The target is mitochondrial Cx9C motif-containing protein 4 from saccharomyceta.

Target sequence: MGLQDDLRTNPPCHPRACAIQDCLTKNNYNEAKCDKLIDALYECCQAFYEKNGEQAKTVSCPKPDLLRLKIKQRKEGQ

Starting antibody Fv, with each chain numbered sequentially: VH: QVQLVQSGAEVKKPGSSVKVSCKASGYSLNDQLVSWVRQAPGQGLEYLGYIVISLGSANYNEKFKGRVTITADKSTSTAYMELSSLRSEDTAVYYCARNNYESFVYDAFDVWGQGTMVTVSS VL: DVVMTQSPLSLPVTLGQPASISCRSSQSVLNSFDIYLLNWFQQRPGQSPRRLIYKASNRSSGVPDRFSGSGSGTDFTLKISRVEAEDVGVYYCMQSDHDPPTFGQGTKLEIK

Predicted starting complex, target first:
Amino acid sequence: MGLQDDLRTNPPCHPRACAIQDCLTKNNYNEAKCDKLIDALYECCQAFYEKNGEQAKTVSCPKPDLLRLKIKQRKEGQ
Amino acid sequence: QVQLVQSGAEVKKPGSSVKVSCKASGYSLNDQLVSWVRQAPGQGLEYLGYIVISLGSANYNEKFKGRVTITADKSTSTAYMELSSLRSEDTAVYYCARNNYESFVYDAFDVWGQGTMVTVSS
Amino acid sequence: DVVMTQSPLSLPVTLGQPASISCRSSQSVLNSFDIYLLNWFQQRPGQSPRRLIYKASNRSSGVPDRFSGSGSGTDFTLKISRVEAEDVGVYYCMQSDHDPPTFGQGTKLEIK
């Protein structure tokens, strides 16, 4: 399932949020072991806001400016 | 250790405006989320909004949209909160607080400023 | 807005005894990742708030281990195993799952 399919789910980006939940549960909520899945969610969230505008909402994604901050921090600190 | 330092207390007349500053001592806030919270005398805490200083983007509690303006100066790593058309019920201590970004979840307010008392009286 | 309801609002406690403060949210504060975005703050007389607990049960750095948080669903508890004189103040819960973040009314802890 690619990015375009994940943008069309209800809620948008839901499969990528579910993947993170599964990873956290399996890894005793150690977020570091789920980093690639978190990045994949942020990719979907970026595309969601680019397509639908920054007033759009999905429970799977942080607010647009928080998303931008987290992406910036991850690129600079990784 | 991070400290948030706010500007000093202010006494204002109704209808005027006030601008409160918030800056980290010995640390840059540029890649931080800075939130503003107020507390009327003898009352609880009320969220106003936040700004990401490096992005210049602010987000507001809808209750205060139109009267509160949150801005930043990247070159001095300083956040500002301005409240306009002041009324007596705006008398409160105004706090800035930093969000903790240790995880991918938000809004933890892990460091607080000392508070700025704003008194609105005739 | 999500309403946060604290109980009790006033809590007189004998030094050395346990204290327990309840917080209930009007809606779930469980995010999409099964993390409860529920926080506890302490405000000592004349001071700024200080975070004690985040993510319902995680103690902030420098907070004594006599403080603990627990709960699930919409019901959360802050416990102090043995109250000390410096614990006097007002305690607030806060949810950060729904926009805007909202606080409980506060619980004033006093030594009787």

All structures and binding outcomes below are computed predictions, not measurements.

## Trial 1: Heavy 52 and 103

Heavy Val52→Ile + Ser103→Asp is predicted to benefit binding relative to the starting design, and becomes the baseline. In CDR-H2, the longer Ile52 keeps valine's contact with target Leu69 and also reaches Asp65. In CDR-H3, Ser103 offers a backbone hydrogen bond to target Lys70. The aspartate instead forms salt bridges with target Lys70 and Arg74, rests against Ile38 and hydrogen-bonds to Tyr42, though it lies near the like-charged Glu31. Heavy Ser57 also gains a hydrogen bond to target Asp65. Either replacement could account for the improvement.

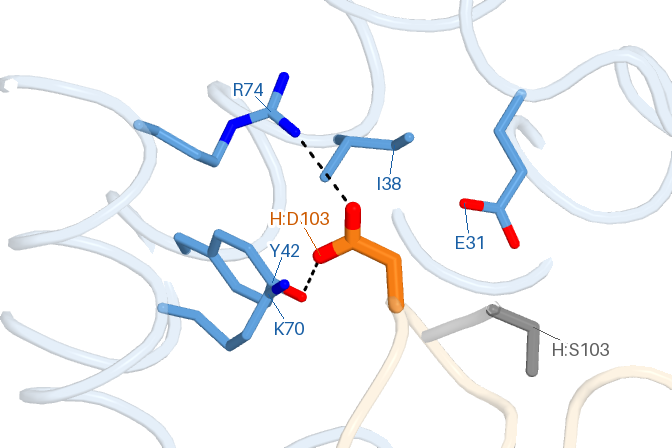
Heavy Ser103→Asp, with the old side chain gray, the new one orange, and target Glu31, Tyr42, Lys70 and Arg74 blue. Only one of the repeated predictions is pictured each time, with dashes for its possible hydrogen bonds; the description keeps to bonds found in a majority of the models.

## Trial 2: Heavy 50

The binder with heavy Tyr50→Met is a far weaker predicted hit than the baseline. The tyrosine lies against target Lys63 and Asp65 and hydrogen-bonds to the latter. The variant cannot be placed reliably, but losing both ring and hydroxyl is a plausible cause.

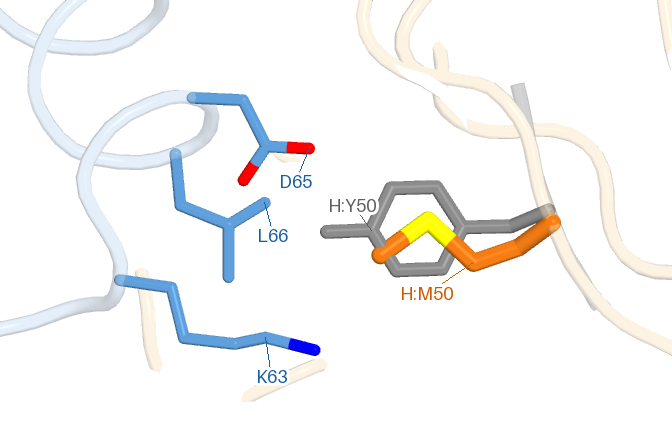
Heavy Tyr50→Met, overlaid on the baseline pose beside target Lys63, Asp65 and Leu66.

## Trial 3: Heavy 102 and light 34

Introduce heavy Glu102→Ile + light Asp34→Met and predicted binding hardly shifts, so the baseline stays. Isoleucine removes a negative charge near target Glu31, while methionine still touches target Gln21 but loses aspartate's hydrogen bond. The effects may cancel, or both may be small.

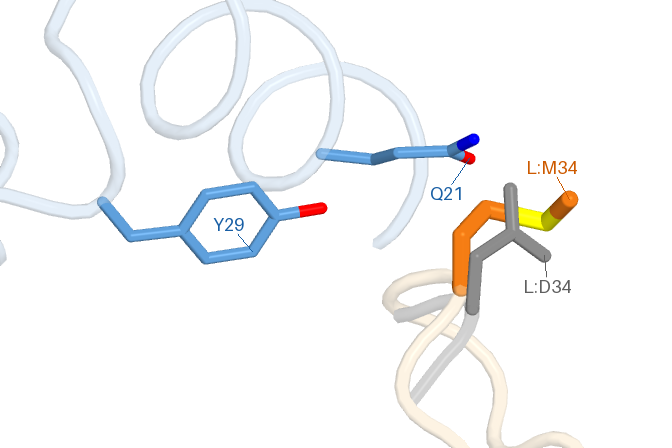
Light Asp34→Met with target Gln21 and Tyr29.

## Trial 4: Heavy 31 and light 33

Heavy Asp31→His + light Phe33→Lys is expected to be highly detrimental to binding, and yields no dependable structure. In the baseline, the aspartate pairs with target Lys72, and the phenylalanine covers target Ala17, Ile20 and Leu41. Losing a salt bridge and putting a charge on a hydrophobic patch could each be costly.

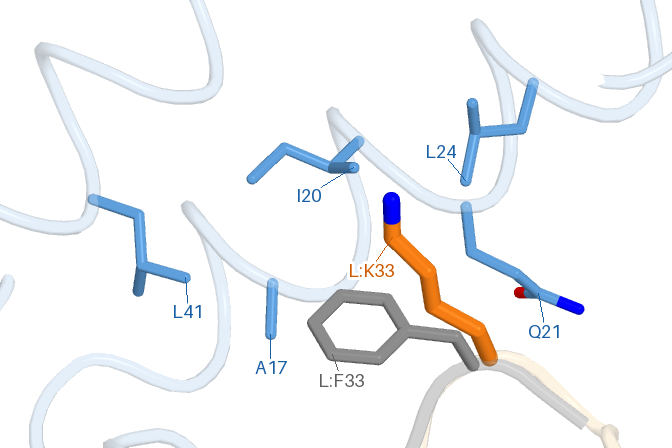
Light Phe33→Lys, overlaid on the baseline pose beside target Ala17, Ile20 and Leu41.

## Trial 5: Heavy 103 and 104

With heavy Asp103→Ser + Phe104→Tyr, the binder is modelled as a weaker hit, and its placement is uncertain. Serine gives up the salt bridges to target Lys70 and Arg74. Tyrosine adds a hydroxyl to a ring that sits among target Ile20, Leu24 and Ile38, where a polar group may find no partner.

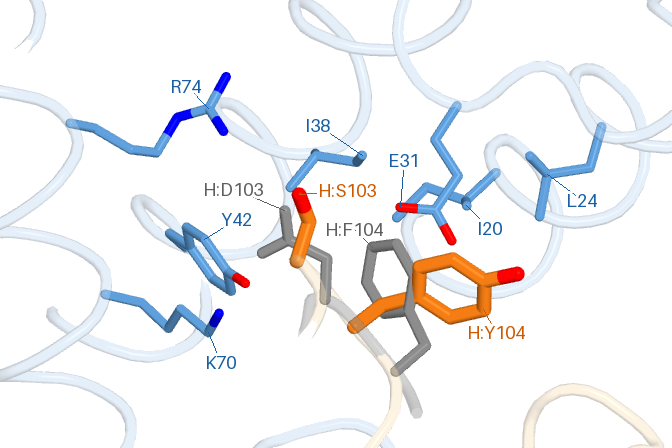
Heavy Asp103→Ser + Phe104→Tyr with target Ile20, Leu24, Ile38, Lys70 and Arg74.

## Trial 6: Arginine at heavy 54

Introduce heavy Ser54→Arg and the result is a steep decline in predicted binding. The serine only grazes target Leu69 and Lys72. No trustworthy complex emerges, but a long, positive side chain may crowd this spot and repel the lysine.

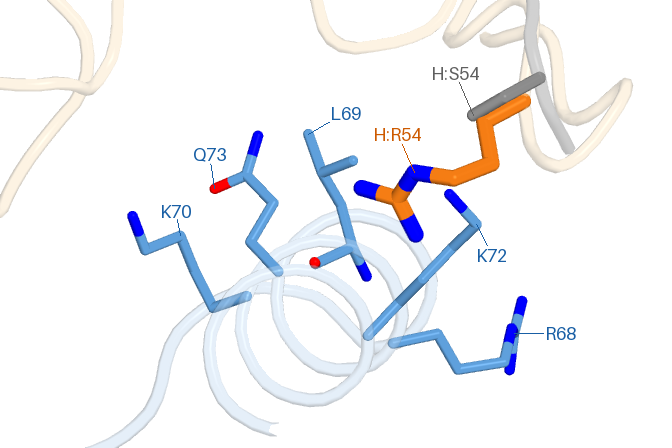
Heavy Ser54→Arg, overlaid on the baseline pose beside target Arg68, Leu69 and Lys72.

## Trial 7: Aspartate at heavy 54

Heavy Ser54→Asp is predicted to be neutral for binding and is not kept. The aspartate forms a salt bridge with target Lys72, and heavy Tyr50 gains a hydrogen bond to target Lys63. These additions bring no clear benefit, perhaps because they merely replace interactions with water.

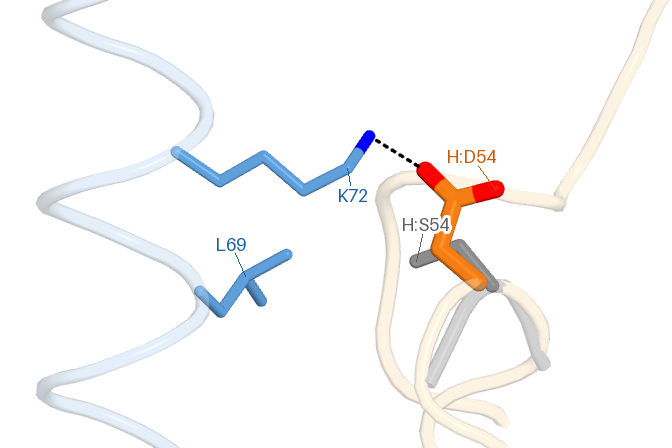
Heavy Ser54→Asp with target Leu69 and Lys72.

## Trial 8: Light 32 and 33

The binder with light Ser32→His + Phe33→Asn is a much weaker computed hit, with no reliable pose. Histidine replaces a small residue that hydrogen-bonds to the backbone of target Val59. Asparagine offers a polar amide to target Ala17, Ile20 and Leu41, a likely mismatch, although either replacement could be responsible.

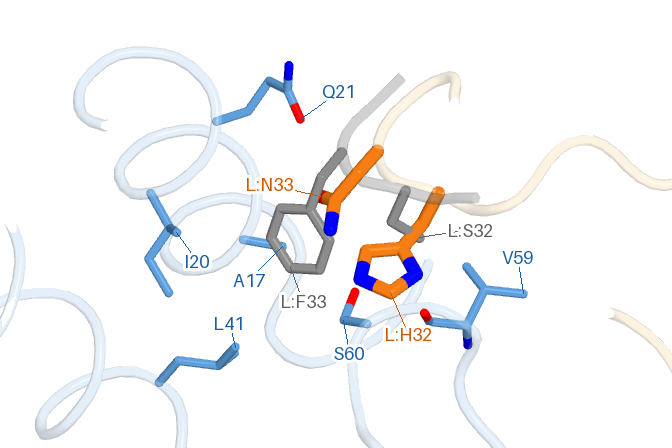
Light Ser32→His + Phe33→Asn with target Ala17, Ile20, Leu41 and Val59.

## Trial 9: Heavy 103 and light 32

Introduce heavy Asp103→Ser + light Ser32→Ala and predicted binding improves, giving a new baseline. Heavy Ser103 gives up the salt bridges but hydrogen-bonds to target Glu31, which aspartate would repel, and regains its backbone bond to Lys70. Heavy Phe104 gains a backbone bond to target Glu31 and contact with Leu41, and heavy Tyr101 reaches target Leu69. Light Ala32 loses the bond to target Val59 and only brushes the surface.

A better-seated CDR-H3 may explain the gain, though neither replacement is isolated. The result also makes heavy Tyr104 the likelier liability in trial 5.

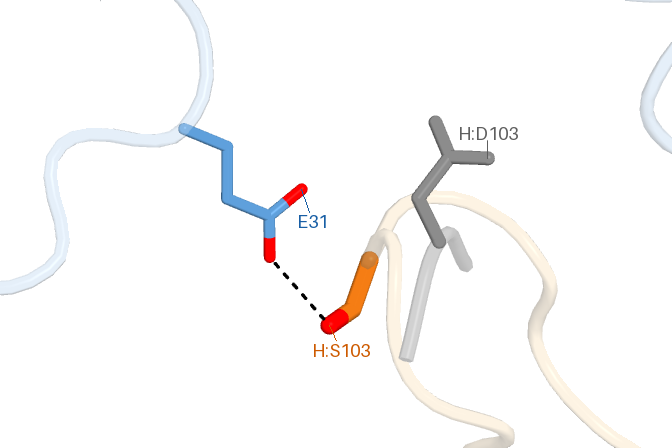
Heavy Asp103→Ser beside target Glu31, with the earlier binder overlaid on the new pose.

## Trial 10: Heavy 31 and 101

Relative to this baseline, heavy Asp31→His + Tyr101→Trp is expected to harm binding. Histidine keeps the backbone bond to target Gln73 but trades the Lys72 salt bridge for simple contact. Tryptophan reproduces tyrosine's contacts with target Leu66, Leu69 and Lys70. The lost charge pair is one possible cause and the added bulk another.

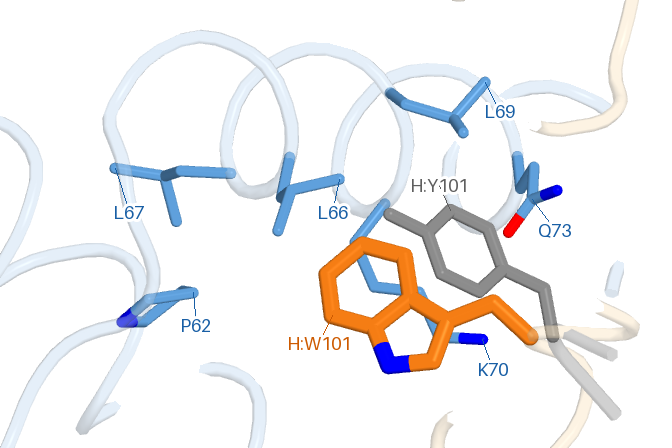
Heavy Tyr101→Trp with target Leu66, Leu69 and Lys70.

## Trial 11: Heavy 101

The binder with heavy Tyr101→Ala is a stronger predicted hit and becomes the baseline. Alanine loses the ring's packing against target Leu66, Leu69 and Lys70, retaining only the backbone hydrogen bond to Lys70. The contacts do not explain the improvement, but the ring appears dispensable.

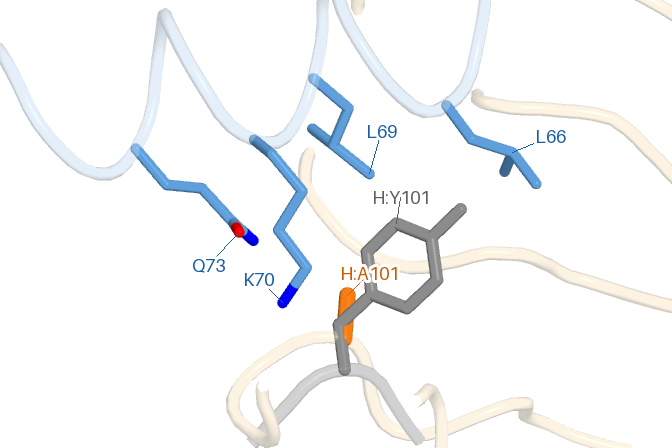
Heavy Tyr101→Ala with target Leu66, Leu69, Lys70 and Gln73.

## Trial 12: Heavy 54 and 104

Introduce heavy Ser54→Leu + Phe104→Ile and modelled binding stays about level, so neither is kept. Leucine leans on target Lys72, which loses its salt bridge to heavy Asp31. Isoleucine preserves contact with target Ile20, Glu31 and Ile38 but not Leu41 or Tyr42. The new packing may offset these losses.

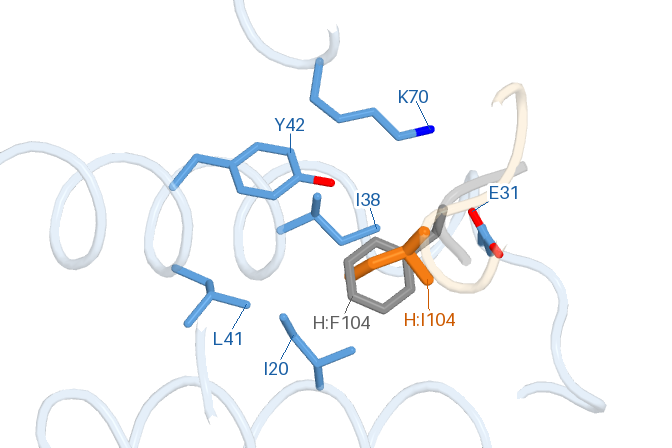
Heavy Phe104→Ile with target Ile20, Glu31, Ile38, Leu41 and Tyr42.

## Trial 13: Heavy 33 and light 33

Heavy Leu33→His + light Phe33→Leu is predicted to be severely detrimental, and the variant's contacts cannot be assigned. Histidine brings polarity where the heavy-chain leucine meets target Leu66. The new light-chain leucine is hydrophobic but may cover target Ala17, Ile20 and Leu41 less fully than a ring.

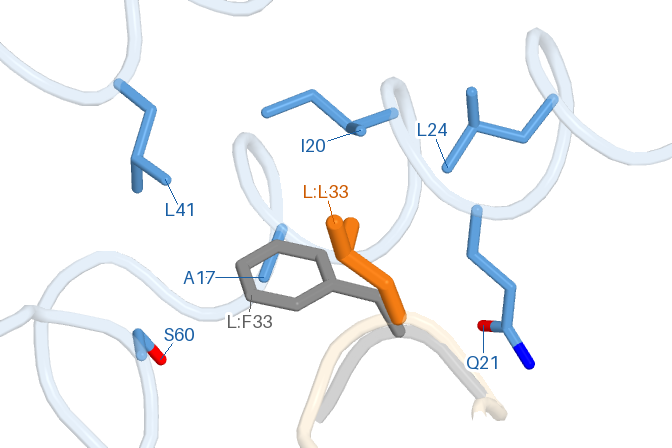
Light Phe33→Leu, overlaid on the baseline pose beside target Ala17, Ile20 and Leu41.

## Trial 14: Heavy 52

With heavy Ile52→Asn, the binder is a far weaker predicted hit and has no well-defined pose. The isoleucine nestles against target Asp65, Leu66 and Leu69. Asparagine is similar in size but polar, which suggests that this position needs hydrophobic character.

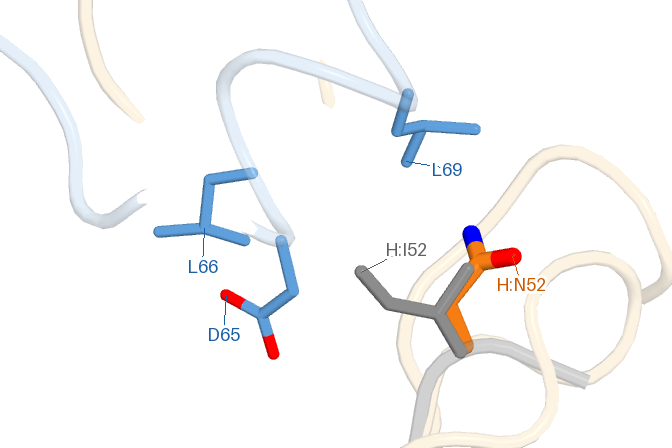
Heavy Ile52→Asn, overlaid on the baseline pose beside target Asp65, Leu66 and Leu69.

## Trial 15: Heavy 105 and light 33

Introduce heavy Val105→Tyr + light Phe33→Met and computed binding declines. Heavy position 105 stays peripheral, skimming target Leu66 instead of Glu31. Methionine reaches target Ala17 and Ile20 but misses Leu41. Heavy Phe104 also loses its contacts with target Glu31, and heavy Ser57 its packing against target Asp65, so the cost may be spread across the interface.

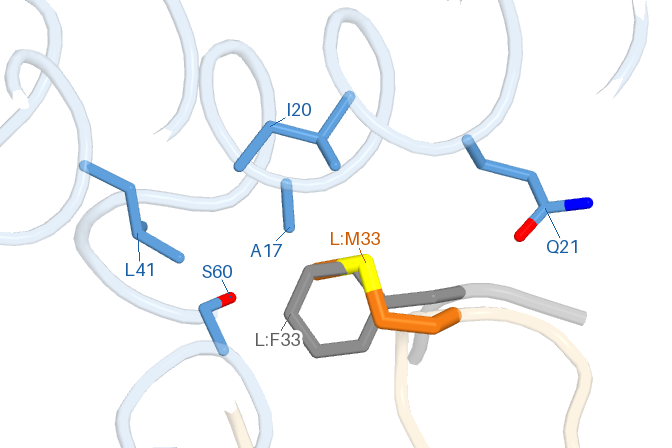
Light Phe33→Met with target Ala17, Ile20 and Leu41.

## Trial 16: Heavy 59 and light 35

Heavy Asn59→Ser + light Ile35→Val is expected to be detrimental to binding. Serine preserves the hydrogen bond to target Lys63, whereas valine, one carbon smaller than isoleucine, loses steady contact with target Tyr29. That lost packing is a plausible cause, though it is not tested alone.

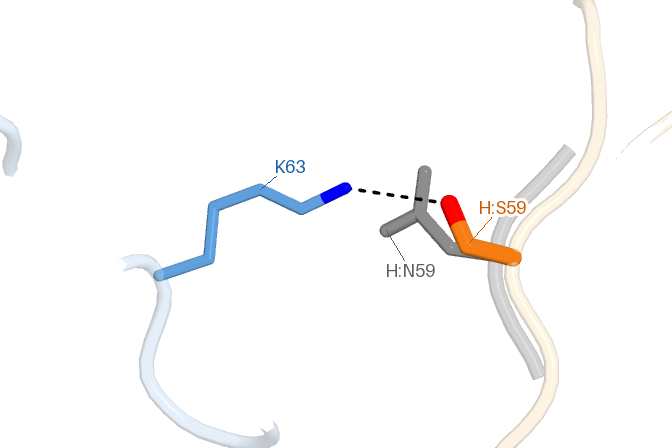
Heavy Asn59→Ser with target Lys63.

## Trial 17: Heavy 102 and light 34

The binder with heavy Glu102→Asn + light Asp34→Gly is a stronger predicted hit, and both replacements are kept. Asparagine, like glutamate, only grazes target Lys70, and it also brushes Gln73. Glycine gives up the packing and hydrogen bond with target Gln21. The contacts offer no clear explanation; reduced negative charge or altered loop flexibility might contribute.

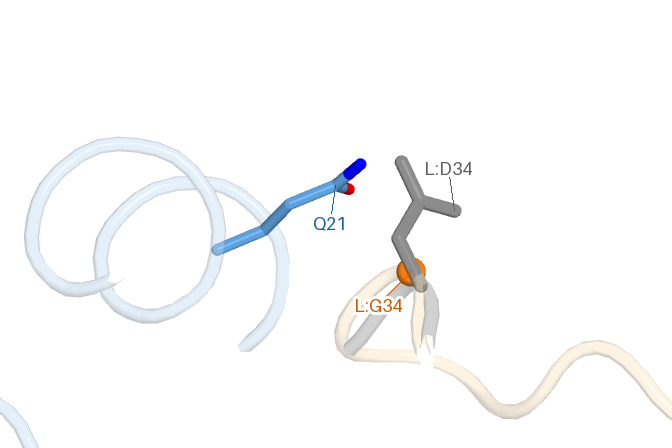
Light Asp34→Gly with target Gln21.

## What the target favors

The best design of the series comes from trial 17 and is predicted to bind far better than the start. It carries heavy Val52→Ile + Tyr101→Ala + Glu102→Asn and light Ser32→Ala + Asp34→Gly, with heavy position 103 back at serine.

Final sequence: VH: QVQLVQSGAEVKKPGSSVKVSCKASGYSLNDQLVSWVRQAPGQGLEYLGYIIISLGSANYNEKFKGRVTITADKSTSTAYMELSSLRSEDTAVYYCARNNANSFVYDAFDVWGQGTMVTVSS VL: DVVMTQSPLSLPVTLGQPASISCRSSQSVLNAFGIYLLNWFQQRPGQSPRRLIYKASNRSSGVPDRFSGSGSGTDFTLKISRVEAEDVGVYYCMQSDHDPPTFGQGTKLEIK

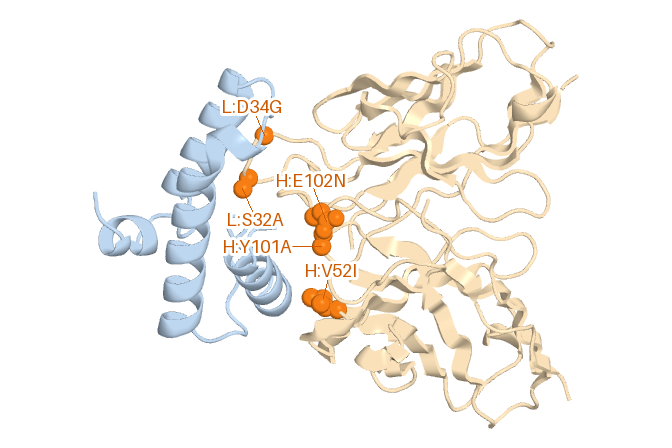
The final complex, with the target pale blue, the binder pale orange and side chains that differ from the start as orange spheres.

The predictions favor hydrophobic side chains on two target surfaces. On the first, around target Ile20, Ile38 and Leu41, they favor phenylalanine at light 33 and heavy 104, supported by light Ile35 against target Tyr29. Every variant lacking light Phe33 fares worse, although each carries a second replacement, while heavy 104 tolerates isoleucine in one pairing. On the second, spanning target Asp65 to Leu69, they favor an aliphatic residue such as heavy Ile52 beside the ring and hydroxyl of heavy Tyr50.

Polar contacts surround these anchors. Heavy Asp31 and light Asp99 pair with target Lys72 and Lys63, respectively, and heavy 101 and 103 make backbone hydrogen bonds to target Lys70. The predictions favor alanine at heavy 101 and, on the evidence of paired replacements, small or uncharged residues at heavy 102 and 103 and light 32 and 34. They give no consistent reward for extra salt bridges, and they disfavor arginine at heavy 54 and polar side chains at the hydrophobic anchors.